User: What surface does this minibinder cover on its target, a pectinesterase inhibitor domain-containing protein from Rubroshorea leprosula?

Target: MASCPSFSVVFLATASLLLTGHATARNLEESYDLCQNADFKDLCRNTIQGTNDPNAAVEMSINKLITKTENVKKVDERVSKQPKMSACSSNYDSAINNLKKALESVKQKDKQALMTALSHVVEDYSTCDDMVADGPLKSPLGSSNQDMIQMVSNILALATMIKF

Starting binder: MSTEELVERLLERMERLKKKKTPYARERRRALLKALGRLLEANEDEFEFYVFNEGDDVEVIVRKR

Modelled complex:
């Protein structure tokens, strides 16, 4: 049985203590970057446009996503040539409904309802994407679905910063 | 739909995307994993989950408490 040799550790405790103390005292600026935990940070910053209130940031992001989904739904209807025959119309309607539920959940301070509603939105977009991934609508809808899923991921990250 | 049913659906979709083995499917699976993780963290009273690497893929095991 092999044994590991012991090491005598020469402490640089003064350097570590100095760095820890100064870093802690001077890192107040990090509390203002709501996007620091976002999975898609540039998209997050562009969406919330300097807002420093996590409730406002989540509401703003949800409203922007509703608008984007409405616009993408119009694209889907045009490229399918038949609104009721579009590949994703019902999925986008469901996503908009769940985003409205998410917005209400923020107002009611119901974190579990918020996270559940946002996860339904991810599923709604993903169901659409499955339906178009191997067909002729992949090109016009696929990148939009991916962008919208990235927006939901950022909203989920922002939501963790809300005090419920 | 219940949170448990939604978790099951997200896991099934992640498994289907794993089988496709394309960069597009990998990005989609990654996005679902992040959404699922935040959902489970928000519902830690109901679920345990464990995330680990298996080759090129991230795997998730979920158990209801």
């Amino acid at each position: 049985m092999a044994s590991c040799p012991s090491f005598s550790v020469v402490f640089l405790a003064t350097a570590s203590l100095l760095l820890t103390g100064h870093a802690t005292a001077r890192n107040l600026e990090e509390s203002y970057d709501l996007c620091q935990n976002a999975d898609f940070k540039d998209l997050c910053r562009n969406t919330i446009q300097g807002t420093n209130d996590p409730n406002a940031a989540v509401e703003m992001s949800i409203n922007k996503l509703i608008t984007k989904t409405e616009n993408v739904k119009k694209v889907d209807e045009r490229v399918s040539k038949q609104p009721k025959m579009s590949a994703c119309s019902s999925n986008y309607d469901s996503a908009i409904n769940n985003l409205k539920k998410a917005l209400e959940s923020v107002k009611q301070k119901d974190k579990q309802a918020l996270m559940t509603a946002l996860s339904h939105v991810v599923e709604d977009y993903s169901t659409c994407d499955d339906m178009v991934a191997d067909g002729p609508l992949k090109s016009p809808l696929g990148s939009s679905n991916q962008d919208m899923i990235q927006m939901v991921s950022n909203i989920l990250a922002l939501a963790t910063m809300i005090k419920f | 739909m219940s949170t448990e049913e939604l978790v099951e659906r997200l896991l099934e979709r992640m498994e289907r995307l794993k089988k496709k083995k394309t960069p597009y499917a990998r990005e989609r699976r990654r996005a679902l994993l992040k959404a699922l993780g935040r959902l489970l963290e928000a519902n830690e009273d109901e679920f345990e989950f464990y995330v680990f690497n298996e080759g090129d893929d991230v795997e998730v095991i979920v158990r209801k408490r």

Reply: It covers a mostly helical face with acidic and nonpolar patches. The binder's first helix sets Leu6 against target Ser119, His120 and Glu123, and pairs arginines with Glu123 and Asp130. Its second helix covers target Met115, Val122 and Leu156 and forms salt bridges to Asp129 and Asp39. All structures and binding effects here come from computation, not measurement.

Each candidate is compared with its parent, the best design so far.

User: What do the replacements R13L, R38V and A42K do together?

Reply: Computed binding goes down sharply. In the parent, Arg13 bridges target Glu123 and Asp130, Arg38 lies against Leu156 and Ala157, and Ala42 touches Met115. The candidate cannot be placed reliably, and no single replacement can be blamed.

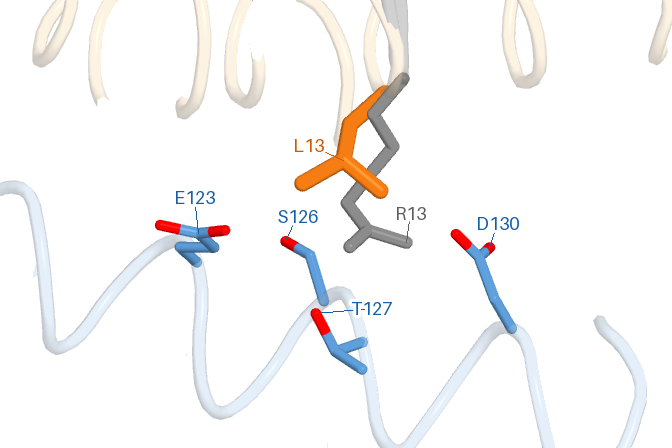
R13L beside target Glu123, Ser126, Thr127 and Asp130, with the old side chain gray, the new one orange and target residues blue. Throughout, dashed lines are the polar contacts of just the one model drawn; the description keeps to bonds found in a majority of the models.

User: What about T3Q, in the first helix?

Reply: It brings a large drop in computed binding. Binder Thr3 only grazes target Thr116, so the contacts do not explain why the candidate has no dependable pose.

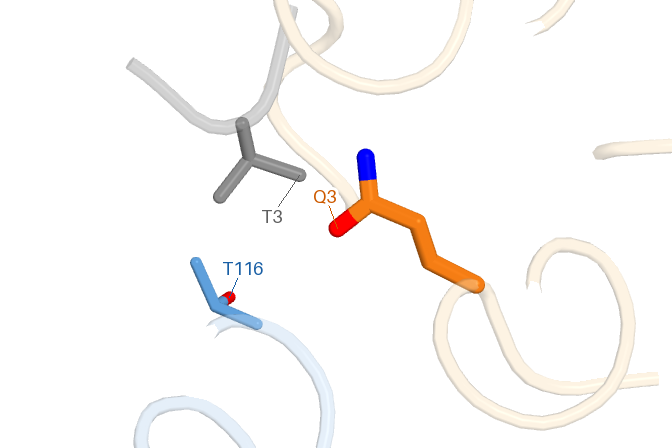
T3Q near target Thr116, with the candidate laid onto the parent's pose.

User: And Y24R, in the second helix?

Reply: Computed binding goes up greatly. Binder Tyr24 hydrogen-bonds to target Asp129, whereas Arg24 bonds to the backbone of Gly142. The binder shifts, bringing its Asn43 against target Gln112. A long, positive side chain plausibly suits this acidic neighborhood. This candidate becomes the parent.

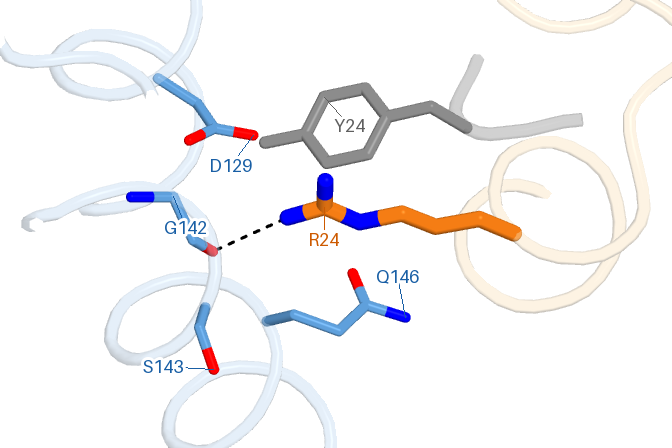
Y24R with target Asp129, Gly142, Ser143 and Gln146.

User: How does L32Y fare, further along that helix?

Reply: Computed binding falls steeply. Binder Leu32 makes only faint contact with target Val122 and Ser126, and with tyrosine the binder's placement becomes uncertain. The larger ring may be hard to accommodate in this parent.

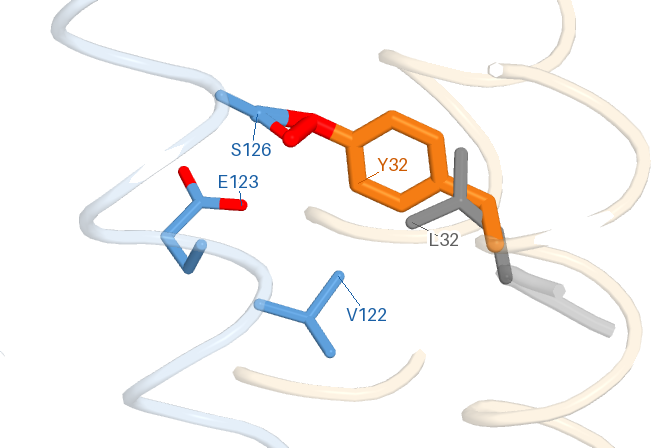
L32Y with target Val122, Glu123 and Ser126.

User: What happens with L39F, also in the second helix?

Reply: Computed binding goes down. Binder Leu39 rests on target Thr116 and Ser119, while phenylalanine meets Met115 and Ser119. The pose moves: binder Lys20 gains a salt bridge to target Asp134 and Arg38 takes over Lys34's bridge to target Asp39, but Asn43 stops packing against Gln112. The ring may fit less comfortably than leucine.

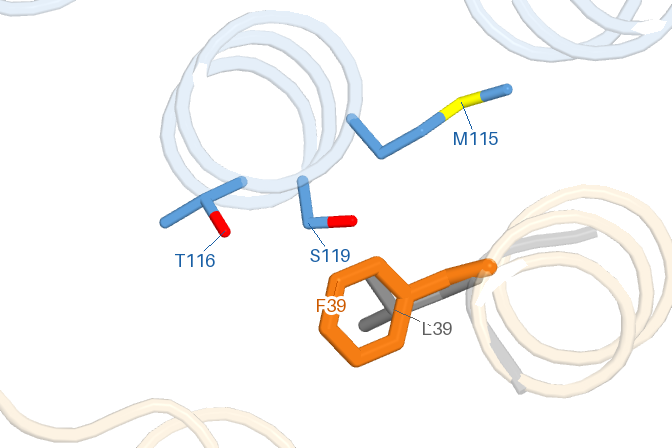
L39F with target Met115, Thr116 and Ser119, the parent laid onto the new pose.

User: Suppose E27R, K34R and L39G are combined on that helix?

Reply: Together they send computed binding far down. Binder Glu27 touches target Phe40 and hydrogen-bonds to Gln146 and Gln150, but Arg27 finds no lasting partner. Arg34 touches target Asp39 without lysine's salt bridge, and Gly39 gives up leucine's packing. Their separate costs are unclear.

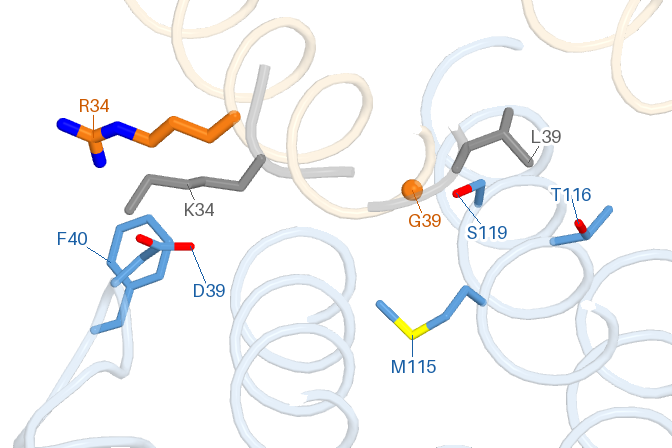
L39G and K34R with target Asp39, Phe40, Met115, Thr116 and Ser119.

User: And E27D alone?

Reply: Computed binding is about level, so the parent stays. The shorter aspartate loses target Phe40, Gln146 and Gln150, while a shifted pose adds a backbone hydrogen bond between binder Ala42 and target Gln112. Either Glu27's contacts are worth little or the shift compensates.

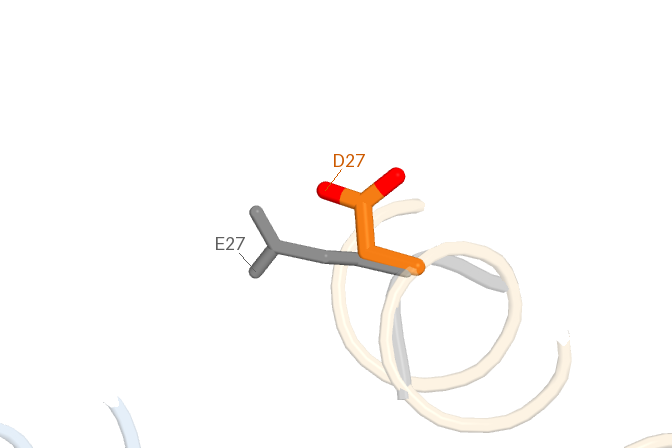
E27D, with the parent laid onto the new pose.

User: What comes of R13E, E27K and N43L?

Reply: There is little change in computed binding, and the parent is kept. Binder Glu13 hydrogen-bonds to target Ser126 but faces like charges at Glu123 and Asp130, where arginine makes salt bridges. Lys27 scarcely reaches the target, and Leu43, in a loop, touches target Gln112 without asparagine's hydrogen bond. The contacts do not explain why all this is tolerated.

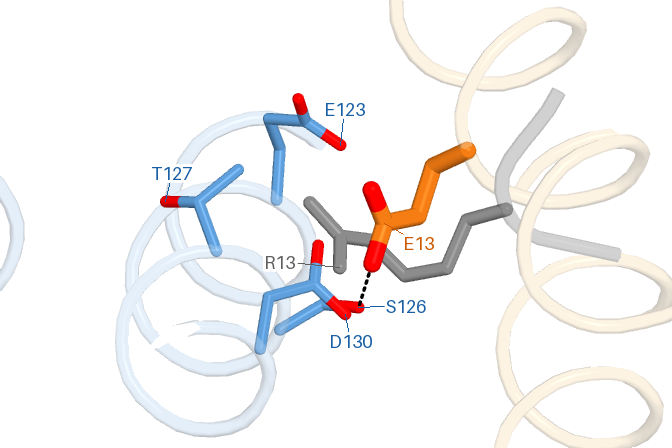
R13E with target Glu123, Ser126, Thr127 and Asp130.

User: What does R9L do in the first helix?

Reply: Computed binding goes down a long way. Both side chains lean on target Glu123, but the binder shifts, losing the hydrogen bond from its Glu27 to target Gln146 and Asn43's contacts with Gln112. A positive charge near Glu123 may help hold the binder in position.

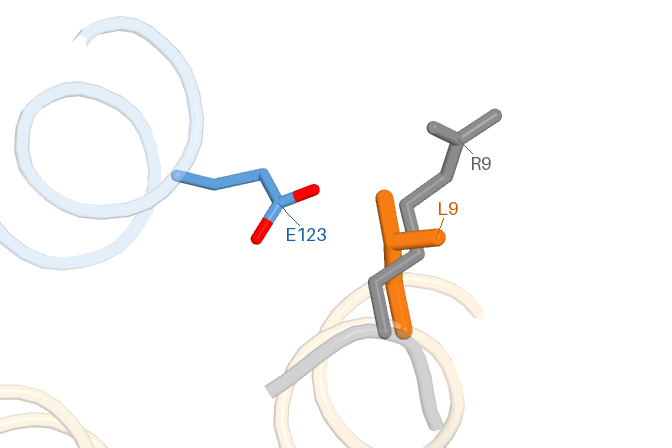
R9L beside target Glu123.

User: What about L39G by itself?

Reply: The loss in computed binding is large. Binder Leu39's packing against target Thr116 and Ser119 gives way to a light brush with Met115 and Ser119, and the pose changes. Glycine probably leaves a gap and may also loosen the helix.

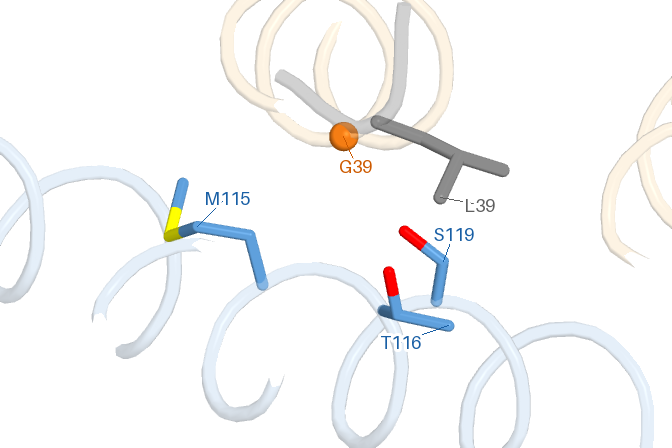
L39G with target Met115, Thr116 and Ser119.

User: And L6G, in the first helix?

Reply: Computed binding drops heavily here too. Binder Leu6 sits against target Ser119, His120 and Glu123, and glycine keeps none of those contacts. The binder resettles, trading contacts elsewhere, which suggests that leucine anchors this helix.

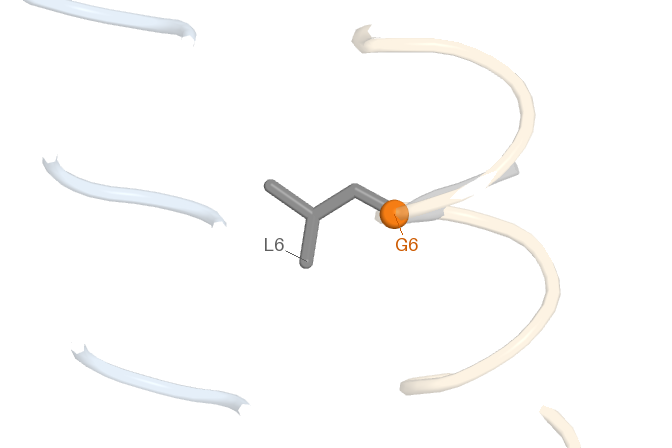
L6G, with the parent laid onto the new pose.

User: How does a candidate with L10Y, R13K and F49M do?

Reply: Its computed binding goes up, making it the parent. In the first helix, Leu10 hardly reaches the target, whereas Tyr10 presses against target Ser119 and Val122 and hydrogen-bonds to Ser119's backbone. Lys13 preserves the bridges to target Glu123 and Asp130, and position 49, on a strand, has no steady contact either way. Binder Arg38 also gains a bridge to target Asp39. Tyrosine's reach may help, but the credit belongs to the set.

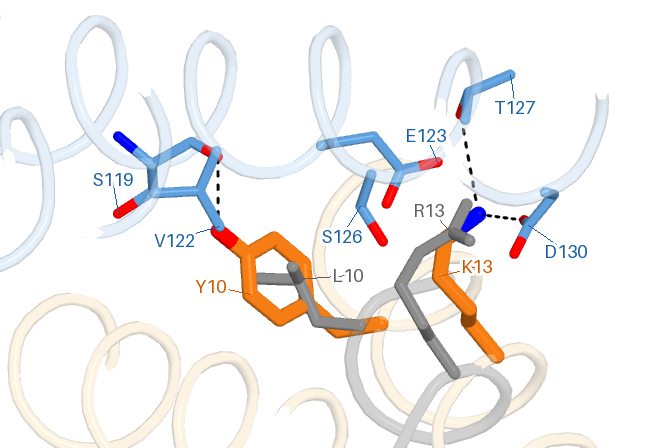
R13K and L10Y with target Ser119, Val122, Glu123, Ser126, Thr127 and Asp130.

User: What follows from L39P?

Reply: Computed binding plunges, and no trustworthy pose emerges. Proline lacks the backbone hydrogen that helices use for bonding, so it probably distorts the second helix as well as removing leucine's fit against target Thr116 and Ser119.

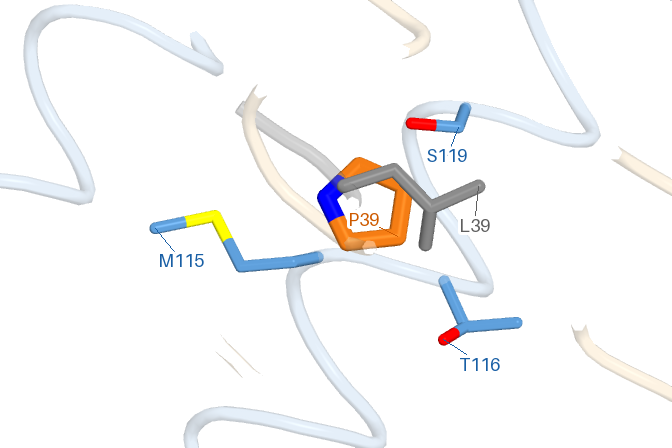
L39P with target Met115, Thr116 and Ser119.

User: What about L6R, R28K and L32Y together?

Reply: That combination takes computed binding down. Binder Arg6 bridges target Glu123 but loses leucine's contact with Ser119. In the second helix, Lys28 retains the bridges to target Asp129 and Asp130 without arginine's hydrogen bonds to Ser126. Tyr32 settles against target Val122, Glu123 and Ser126, while binder Tyr10 loses Val122. No one replacement's effect is isolated.

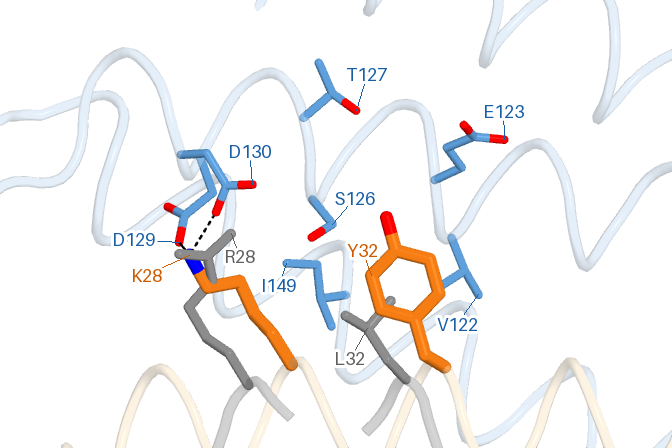
R28K and L32Y with target Val122, Glu123, Ser126, Asp129, Asp130 and Ile149.

User: And L39V?

Reply: Computed binding goes down substantially. Valine keeps target Ser119 but misses Thr116, and binder Lys34 loses its bridge to target Asp39. Being nonpolar seems insufficient here, as valine is shorter than leucine and less suited to helices.

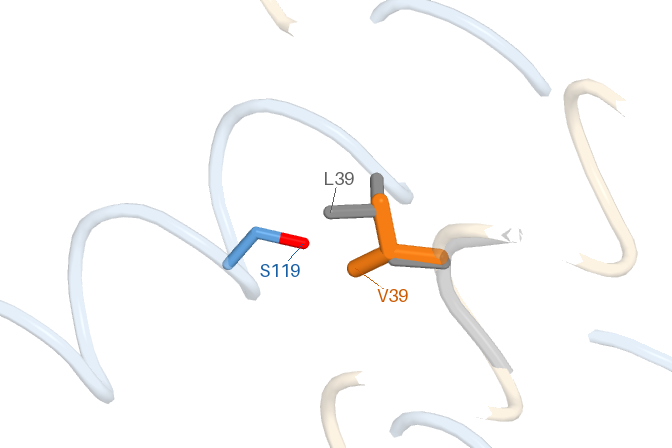
L39V beside target Ser119, with the parent laid onto the new pose.

User: What does L32Y alone do on the current parent?

Reply: Computed binding goes up, and this candidate becomes the parent. Where leucine only skims the surface, Tyr32 lies against target Val122 and Ser126 and hydrogen-bonds to Glu123 and Ser126, although binder Lys13, Ala35 and Leu39 lose some packing. The same replacement sharply lowers computed binding without L10Y, R13K and F49M, so that set may create the room or pose the ring needs.

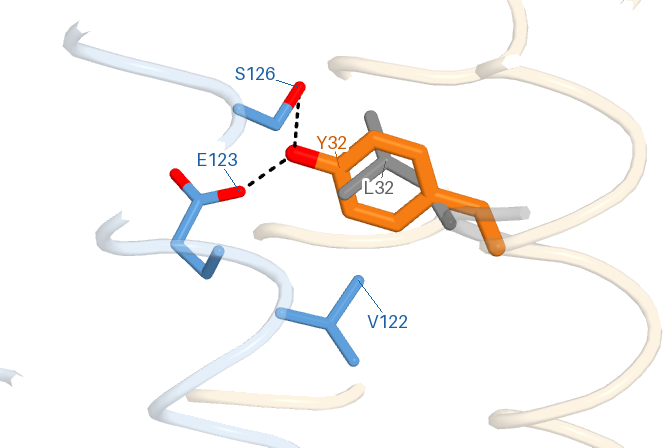
L32Y with target Val122, Glu123 and Ser126.

User: How about L6A, N43L and V51A?

Reply: Computed binding goes far down. In the parent, Leu6 contacts target Thr116, Ser119 and His120, Asn43 touches Gln112, and Val51, on the strand, has no stable target contact. The candidate cannot be positioned with confidence. Shortening Leu6 is a plausible cause given L6G, but the other replacements may contribute.

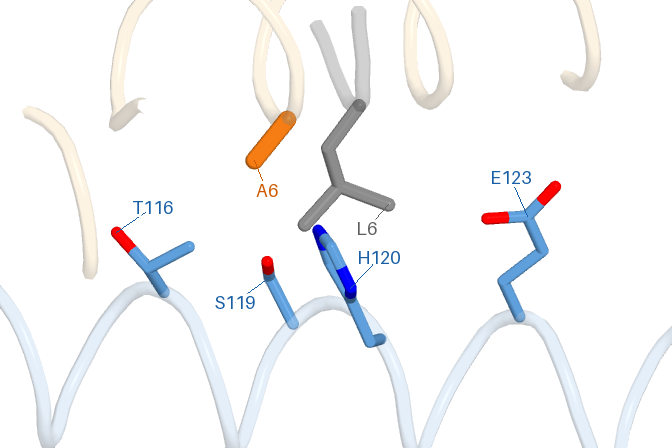
L6A with target Thr116, Ser119, His120 and Glu123.

User: Which design comes out best overall?

Reply: The one carrying L10Y, R13K, Y24R, L32Y and F49M. Its computed binding is far above the starting design's, and its interface is predicted with confidence.

Final binder: MSTEELVERYLEKMERLKKKKTPRARERRRAYLKALGRLLEANEDEFEMYVFNEGDDVEVIVRKR

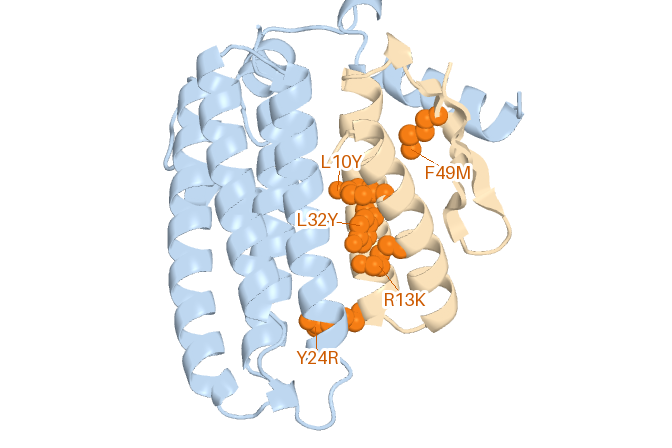
The final complex, with the target pale blue, the binder pale orange and side chains that differ from the start as orange spheres.

User: So what does this target want from a binder?

Reply: The predictions favor leucines at binder positions 6 and 39, against the target stretch from Met115 to His120. Position 39 looks especially selective, since glycine, valine, proline and phenylalanine all lower computed binding.

They also favor positive side chains facing target Glu123, Asp129, Asp130 and Asp134, supplied by binder Arg9, Lys13, Lys20, Arg24 and Arg28. Single replacements support Arg9 and Arg24 most directly, while positions 13 and 27 appear more forgiving. Tyrosines at binder positions 10 and 32 add packing and hydrogen bonds around target Ser119, Val122 and Ser126, though Tyr32 is favored only with L10Y, R13K and F49M in place.

The predictions argue against shrinking the anchoring leucines, putting glycine or proline in their place, introducing T3Q or R9L, and assuming that a replacement behaves alike in every parent.